Side-chain edits in a minibinder against the repressor NicS

A serine at the end of a helix is the most distinctive residue of this site on NicS, an HTH-type transcriptional repressor from Burkholderiales. It offers hydrogen bonds through both side chain and backbone, right beside a patch of leucine, alanine and valine. All structures and outcomes here were computed, and none was tested in the lab.

Target sequence: MPATPKASTAETPAPKAPRTPRKTDGREAILRAAERLFAEHGFEGCSLRAVADLAKVNQGMIHYFFKSKDALFLETYMRGGQPLVDERMRLLDAEEALQDGRPIGLERLIEIFLTPAVALALSGARGRNFLRMQAHLQLDGTRFGSKLRSSLYDDSSRRLVRAFARSLPGLSQEQVAWRFIFVLGTYQYVLADTGRLEVISDGASNGREFDKALREMIPFLAAGMRAAGPA

Starting minibinder, 88 residues: MLKKIIDFVESQGFEKVTSNVAKKEKGDDTLYIRVMVGKLFVLISLSHTEDPEDFEPAATVPVTDDKEKVLQTTKESLQMIIDYWESQ

Modelled complex:
């Protein structure tokens, strides 16, 4: 469990505890192989045989540790997803403490929401793999995908929508929810790095300048969220 | 600012590996700390292997006009990370 920072009047964000993941070689090898293959192929495109081959274990070991492809995917996804949500909530808690009851500014809310995802993208292949799994999951309309999104994201999303609504008092709750979904779609596409930016810009930019992506997205999304509603 | 942050990490017994990465061994574990100073935030990332693609984010510190406070906050975050790791 990541440590939840105590409520603090200081603006200093508390870091999460370091992970010590190197326990059972077989189980960890399976999780790392699954992380890569689910990121590359999505849930449906990844077979347990492929995971076993990459992890250099027999397929029976996957059943022993995880029971099913669903359970393997869930644990693989939660390893990146839970820390992402936790960091968002920590940053939001710190900023609420600083504002002394005032609404958080819109650009700052967008920054709080996006920064933990950008940090994943900047950190290495494991963070980028999680972001690709997250993007794949957005297209998963199954009961499994819906349940996973609900268990991990619903509470934090509702809290964020309320914070955005306070920052945008001229909009209804429904309008804010729509615009929050637009923010989700934008950042998940951008950080999944499909290669489209490099093609469209004729090589002037590539999709791996994630710090620039954050700087570009904040003013764009803020303007969009402030836009007048439909007539 | 990066140099001052890495100097602080070295003062905690870490060995500089590159301009922005330092490591320390403890028993059979090695902790690598990587610091990236961006325009919007300082990113502290950790790894237990030398593979640059194995790093994971540990803390972000917003970059504000008060550079001395940014530096101090970063040192505090690093201290908490290092203290926790050393206690394991």
């Amino acid at each position: 469990m990541p440590a939840t920072p105590k409520a603090s009047t200081a603006e200093t964000p508390a870091p999460k505890a370091p992970r010590t993941p190197r326990k059972t070689d077989g189980r960890e090898a399976i999780l790392r192989a699954a992380e890569r293959l689910f990121a590359e192929h999505g849930f449906e495109g990844c077979s347990l045989r492929a995971v076993a081959d990459l992890a250099k274990v027999n397929q029976g070991m996957i059943h022993y540790f995880f029971k099913s492809k669903d359970a393997l995917f869930l644990e693989t996804y939660m390893r990146g997803g839970q820390p992402l949500v936790d960091e968002r909530m920590r940053l939001l808690d710190a900023e609420e403490a600083l504002q002394d009851g005032r609404p958080i500014g819109l650009e700052r809310l967008i920054e709080i929401f996006l920064t933990p995802a950008v940090a994943l993208a900047l950190s290495g292949a494991r963070g980028r793999n999680f972001l690709r799994m997250q993007a794949h999951l957005q297209l998963d309309g199954t009961r499994f995908g819906s349940k996973l999104r609900s268990s991990l994201y619903d509470d934090s999303s509702r809290r964020l929508v309320r914070a955005f609504a306070r920052s945008l008092p001229g909009l209804s709750q429904e309008q804010v929810a729509w615009r929050f979904i637009f923010v989700l779609g934008t950042y998940q596409y951008v950080l999944a790095d499909t290669g489209r930016l490099e093609v469209i810009s004729d090589g002037a930019s590539n999709g791996r300048e994630f710090d620039k992506a954050l700087r570009e997205m904040i003013p764009f999304l803020a303007a969009g969220m402030r836009a007048a509603g439909p007539a | 600012m990066l140099k001052k942050i890495i100097d602080f990490v070295e003062s905690q017994g870490f060995e500089k590996v590159t301009s922005n990465v330092a490591k320390k061994e403890k028993g059979d574990d090695t902790l690598y700390i990587r610091v990236m100073v961006g325009k919007l935030f300082v990113l502290i990332s950790l790894s237990h292997t030398e593979d640059p693609e194995d790093f994971e984010p540990a803390a972000t510190v917003p970059v504000t006009d008060d550079k001395e406070k940014v530096l101090q906050t970063t040192k505090e975050s690093l201290q908490m990370i290092i203290d926790y790791w050393e206690s394991q």

In the starting model, binder Arg34 and Ser45 hydrogen bonded to that serine, Ser123. Binder Phe41, Leu43 and Pro57 covered the target helix from Thr115 to Ser123, while binder Glu53, Asp54 and Glu56 paired with target Arg128, Arg32 and Arg126, respectively. Each round was built on and compared with the best design so far, called the parent.

Round 1 combined A59R and S77Q, and the modelled interaction got stronger. On binder strand 5, Ala59 had only grazed target Pro15, whereas Arg59 lay against Pro15 and Arg90 and formed a salt bridge with Glu87, which may have outweighed repulsion from Arg90. On binder helix 2, Gln77 gave up the serine's contact with Pro15 and just reached Arg90. The effects were not separated here, and both edits entered the parent.

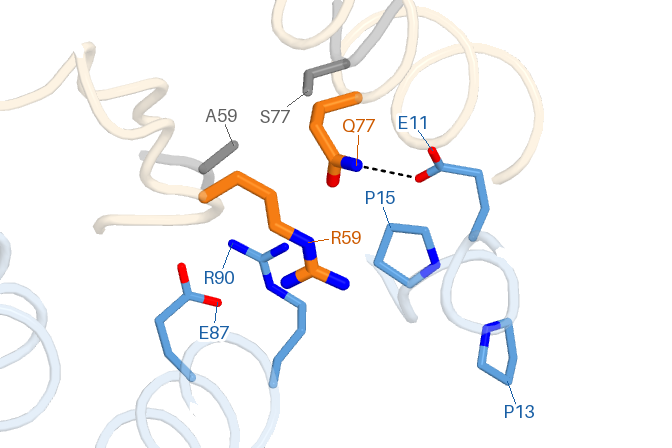
A59R and S77Q near target Pro15, Glu87 and Arg90, with old side chains gray, new ones orange and target residues blue. In every panel, a dashed line is a polar contact in that particular model; some don't hold up in repeat predictions, and the text doesn't count them.

In round 2, M80L was predicted to be tolerated, with no clear gain. Met80 on binder helix 2 had rested on target Pro15. The leucine met Ala14 instead, and binder Ile81 took over Pro15, apparently an even trade of nonpolar contacts. The parent kept methionine.

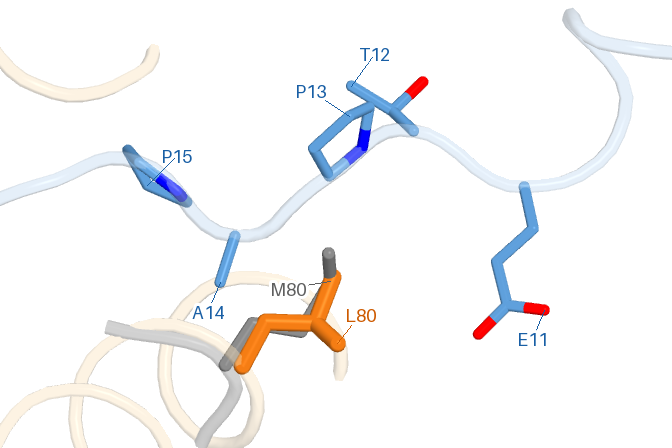
M80L beside target Pro13, Ala14 and Pro15.

L43F, in round 3, made the modelled interaction much weaker. Leu43 on binder strand 4 had sat against target Ala119 and Leu122, and phenylalanine kept both and added Thr115. However, binder Phe41 left target Val118 and Leu122 and picked up Glu111, while binder Leu40 lost Arg215. The larger ring probably crowded its neighbours out of place, and it was dropped.

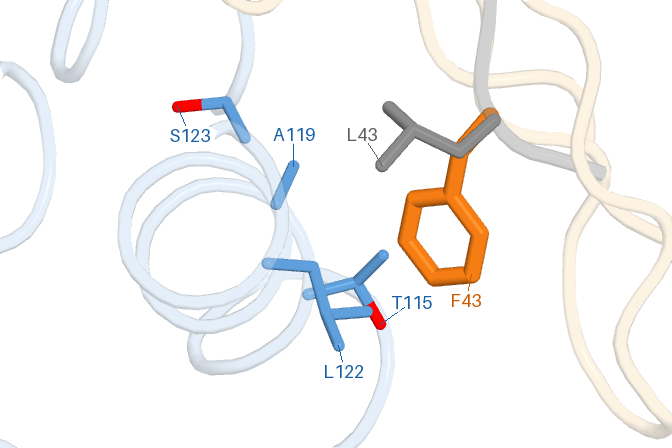
L43F with target Thr115, Ala119 and Leu122.

Round 4 tried E56Q, which left the modelled interaction essentially unchanged. On binder strand 5, glutamine still lay along target Arg126 but could not form the glutamate's salt bridge. That charge pair therefore seemed to add little, as is common where water competes for both partners. The parent stayed as it was.

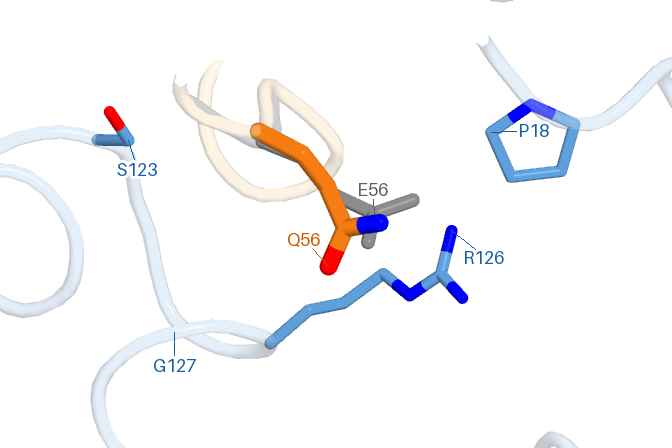
E56Q next to target Ser123, Arg126 and Gly127.

R59G was predicted to be damaging in round 5. Glycine lost the salt bridge to target Glu87 and the packing against Pro15 and Arg90, so the arginine stayed. This suggested that Arg59 had contributed in round 1, although glycine can also destabilise a strand.

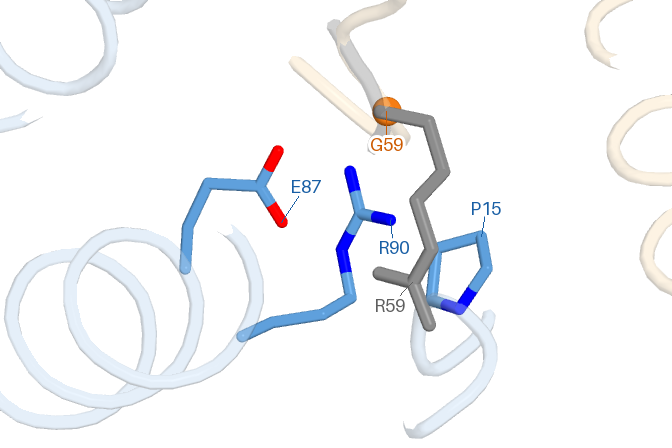
R59G facing target Pro15, Glu87 and Arg90.

With R34A in round 6, the modelled interaction got weaker. Arg34 had reached from binder strand 3 to the backbone of target Ser123. Alanine made no lasting contact, and the bond from binder Ser45 to Ser123 vanished too. The arginine, which was retained, may have helped hold this polar cluster together.

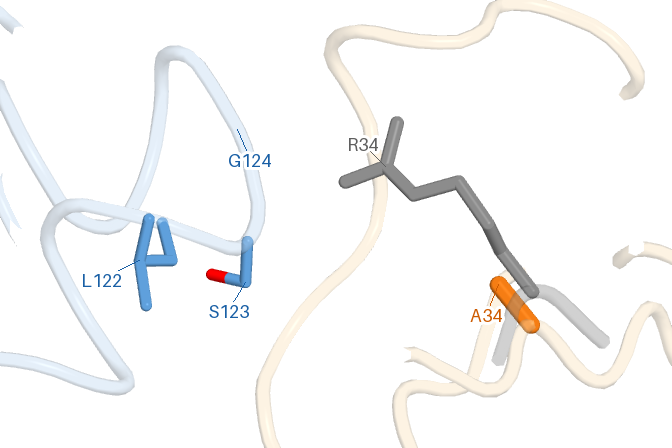
R34A near target Leu122, Ser123 and Gly124.

Round 7 paired L46A with T60H and was predicted to be severely damaging. In the parent, Leu46 on strand 4 touched target Pro18, while Thr60 on strand 5 hydrogen bonded to Glu87 and Arg90 and leaned on Thr115. The variant could not be placed reliably on the target and was discarded. Lost packing or an oversized histidine could each have been responsible.

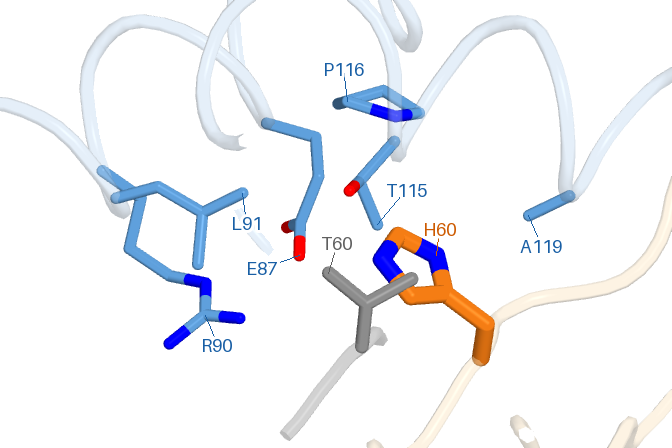
T60H among target Glu87, Arg90, Leu91 and Thr115.

The edit in round 8, L43N, greatly weakened the modelled interaction and was not kept. No dependable binding arrangement emerged. Asparagine is close to leucine in size, so the likely problem was a polar amide facing target Ala119 and Leu122, whose side chains offer no hydrogen bonds.

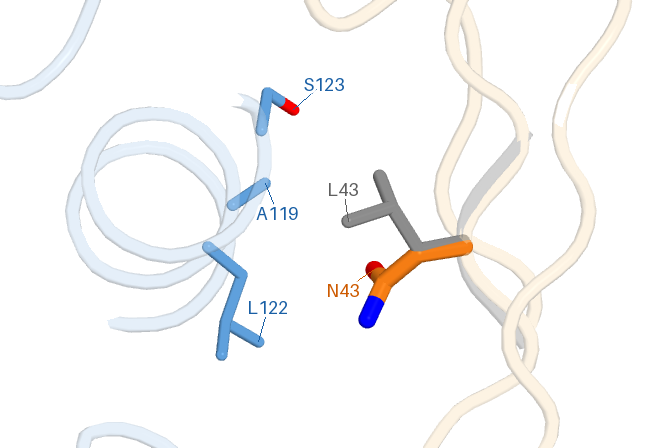
L43N laid onto the parent's pose, beside target Ala119, Leu122 and Ser123.

L46F and E53V came together in round 9, and the pair was predicted to be highly damaging. Glu53, in a binder loop, had hydrogen bonded to the backbone of target Ala125 and paired with Arg128. A valine side chain can do neither, and phenylalanine added bulk where Leu46 had met target Pro18. With no trustworthy placement, the blame could not be divided, and neither edit went forward.

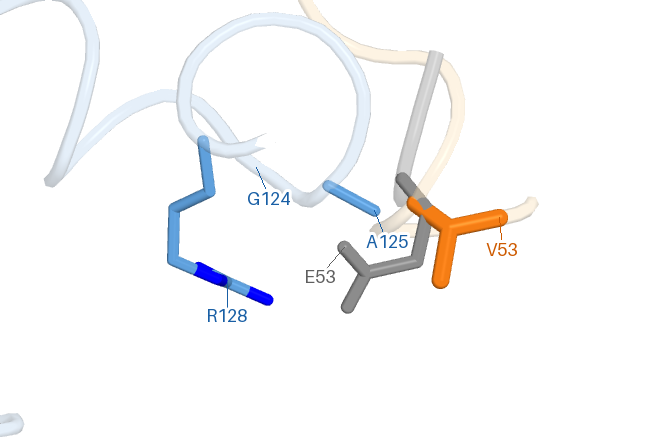
E53V by target Gly124, Ala125 and Arg128.

In round 10, E56R made the modelled interaction far weaker. The glutamate's partner had been target Arg126, so the edit presumably set positive charges against each other. The variant's position on the target was too uncertain to confirm this, and the parent stood.

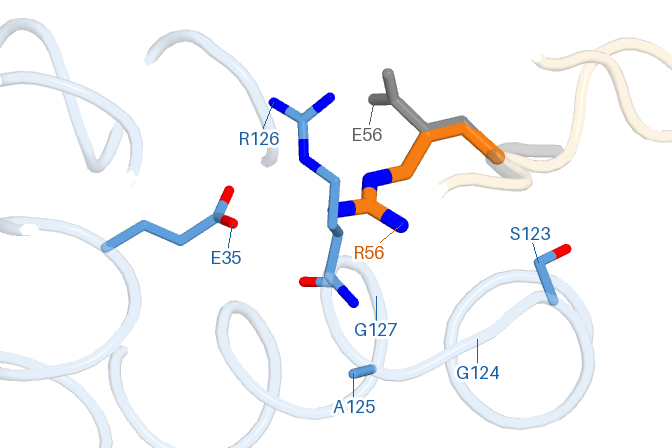
E56R superimposed on the parent's pose, near target Glu35, Ser123 and Arg126.

M36Q was predicted to be neutral in round 11 and was not adopted. Met36 on binder strand 3 had packed against target Leu122, which glutamine only brushed. The bond from binder Ser45 to target Ser123 also disappeared, suggesting that its loss alone did not explain round 6.

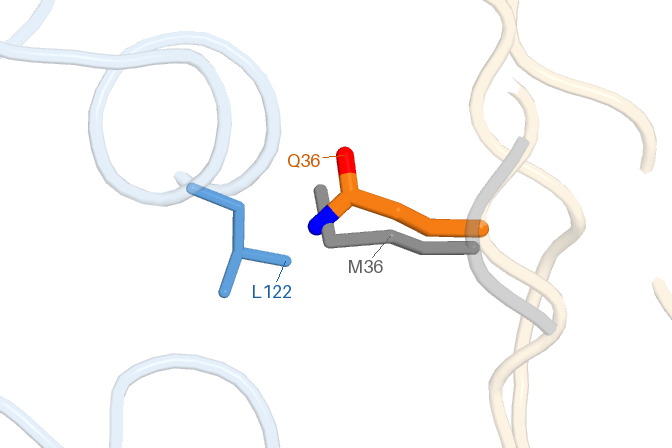
M36Q opposite target Leu122.

Round 12 brought E56L, and the modelled interaction got much stronger. Leucine stayed against target Arg126 without a salt bridge, and binder Pro57 lost its contact with Ser123. These contacts did not explain so large a gain. Since uncharged glutamine had made no difference, leucine perhaps better suited the hydrocarbon stem of Arg126, or the binder's own strand. This variant became the parent.

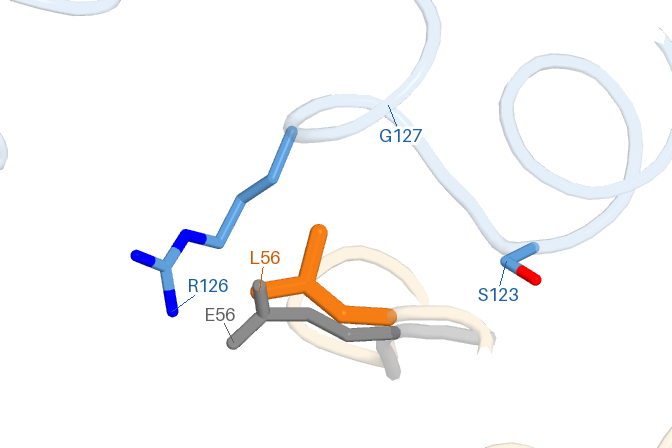
E56L alongside target Ser123, Arg126 and Gly127.

For round 13, L43H was predicted to be strongly damaging. Histidine still touched target Ala119 and Leu122, but the binder shifted. Its Phe41 came off Val118 and Leu122, and its Ser45 released Ser123, which gained a bond to the backbone of binder Phe55. As with phenylalanine, a ring here seemed to disturb Phe41, and leucine remained.

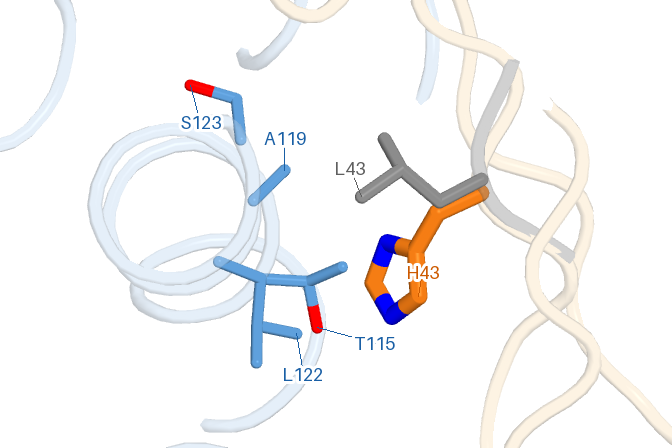
L43H with target Thr115, Ala119, Leu122 and Ser123.

A58G, in round 14, was predicted to be tolerated. Ala58 on binder strand 5 had contacted target Pro18, whereas glycine only skimmed Glu87 as the binder repositioned. The methyl group appeared dispensable, but removing it gained nothing, so the parent kept it.

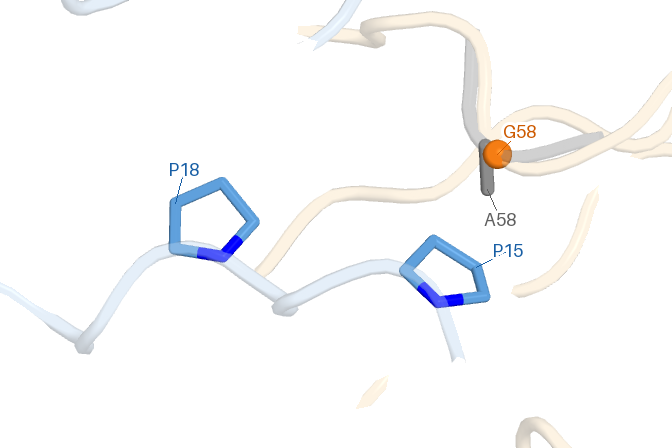
A58G near target Pro15 and Pro18.

In round 15, G38L was predicted to be advantageous. This binder loop glycine had made no steady contact, while leucine reached target Asp211. The binder moved, and its Phe41 lost target Leu122. Leucine cannot pair with a charge, so any benefit probably came from covering more surface or from the new seating. The edit joined the parent.

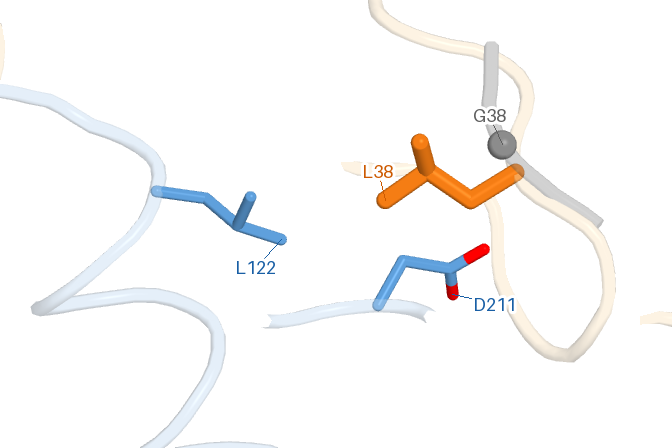
G38L with target Leu122 and Asp211.

Round 16 combined D29L and P57Y, and the modelled interaction became much weaker. On binder strand 3, Leu29 packed against target Thr20 and Arg22, where aspartate had hardly reached Thr20. On strand 5, Tyr57 kept the proline's contacts with Ala119 and Leu120, added Glu87, and hydrogen bonded to Pro83 and Ser123. The added contacts did not account for the decline. Losing proline's rigidity or an acid near Arg22 might have mattered, and both edits were set aside.

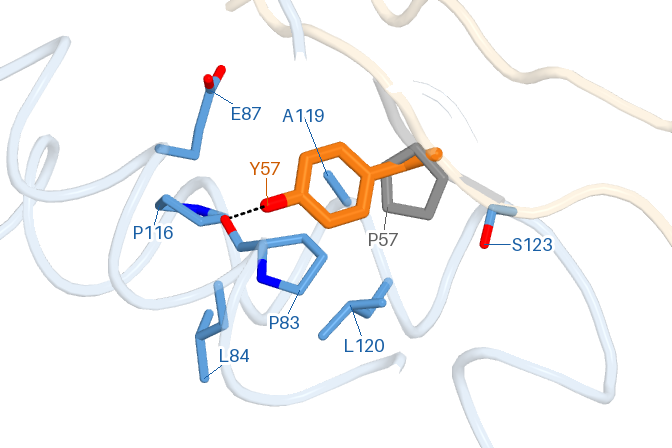
P57Y among target Pro83, Glu87, Ala119, Leu120 and Ser123.

L43G left the modelled interaction about level in round 17, and the parent was unchanged. Glycine gave up target Ala119 and Leu122, but the binder resettled with its Phe41 on Ala119. Its Glu53 and Phe55 gained backbone hydrogen bonds to target Arg126 and Ser123, while its Ser45 lost Ser123. In this parent at least, a gap seemed easier to accommodate than a ring or an amide had been earlier.

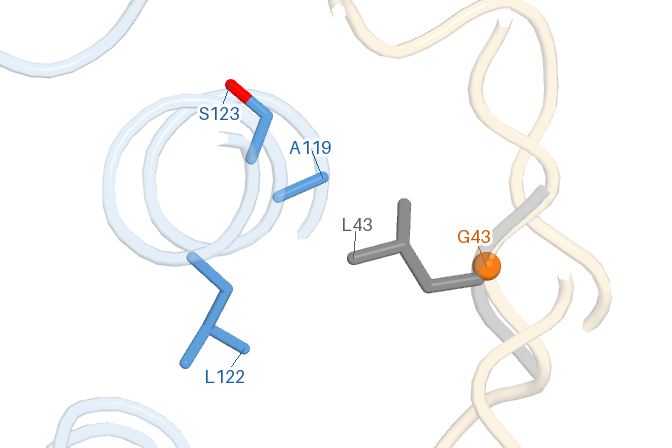
L43G facing target Ala119, Leu122 and Ser123.

Y84E, in round 18, was predicted to be tolerated but brought no benefit and was not carried forward. Tyr84 on binder helix 2 had rested on target Ala17, and glutamate only grazed Pro15 and Ala17. Packing against this part of the target loop apparently counted for little.

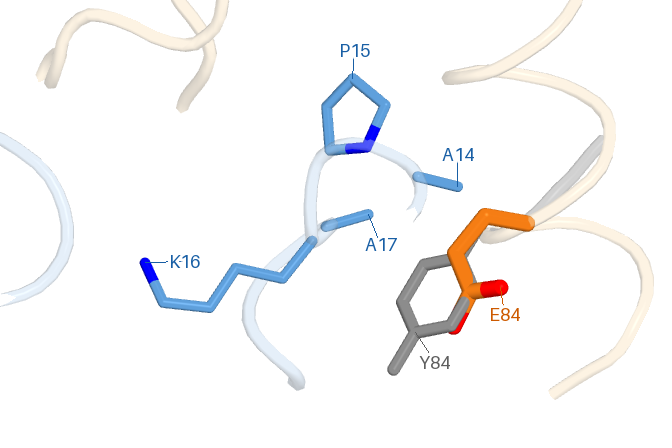
Y84E beside target Pro15, Lys16 and Ala17.

The best design overall carried G38L, E56L, A59R and S77Q. Its interface was modelled with confidence, and its predicted interaction was much stronger than that of the start.

Final sequence: MLKKIIDFVESQGFEKVTSNVAKKEKGDDTLYIRVMVLKLFVLISLSHTEDPEDFLPARTVPVTDDKEKVLQTTKEQLQMIIDYWESQ

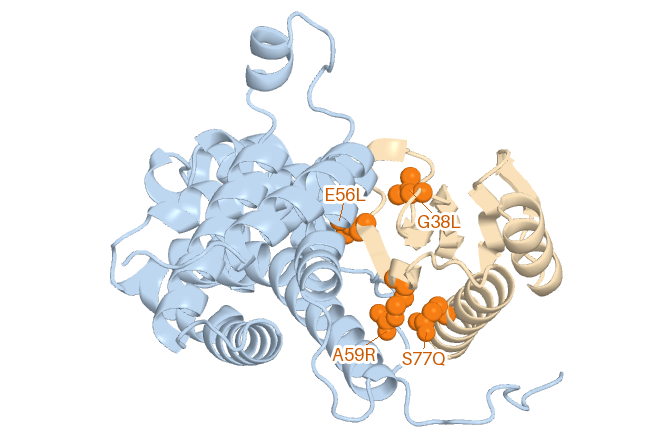
The final complex, with the target pale blue, the binder pale orange and the side chains that differ from the start as orange spheres.

Against this target, the predictions favored a binder sheet that laid nonpolar residues, Phe41, Leu43 and Pro57, on the helix leading to target Ser123, with Arg34 bonding to that serine's backbone. They preferred leucine at binder position 56 against target Arg126, arginine at 59 within reach of Glu87, and leucine at 38 beside Asp211. Binder Asp29, Leu46, Glu53, Pro57 and Thr60 looked safest left alone, though each was changed only in a paired edit. Positions 36, 58, 80 and 84 accepted the substitutions tried. The things to avoid, by these predictions, were a ring or polar side chain at 43, a positive charge at 56, and cutting back the arginines at 34 and 59.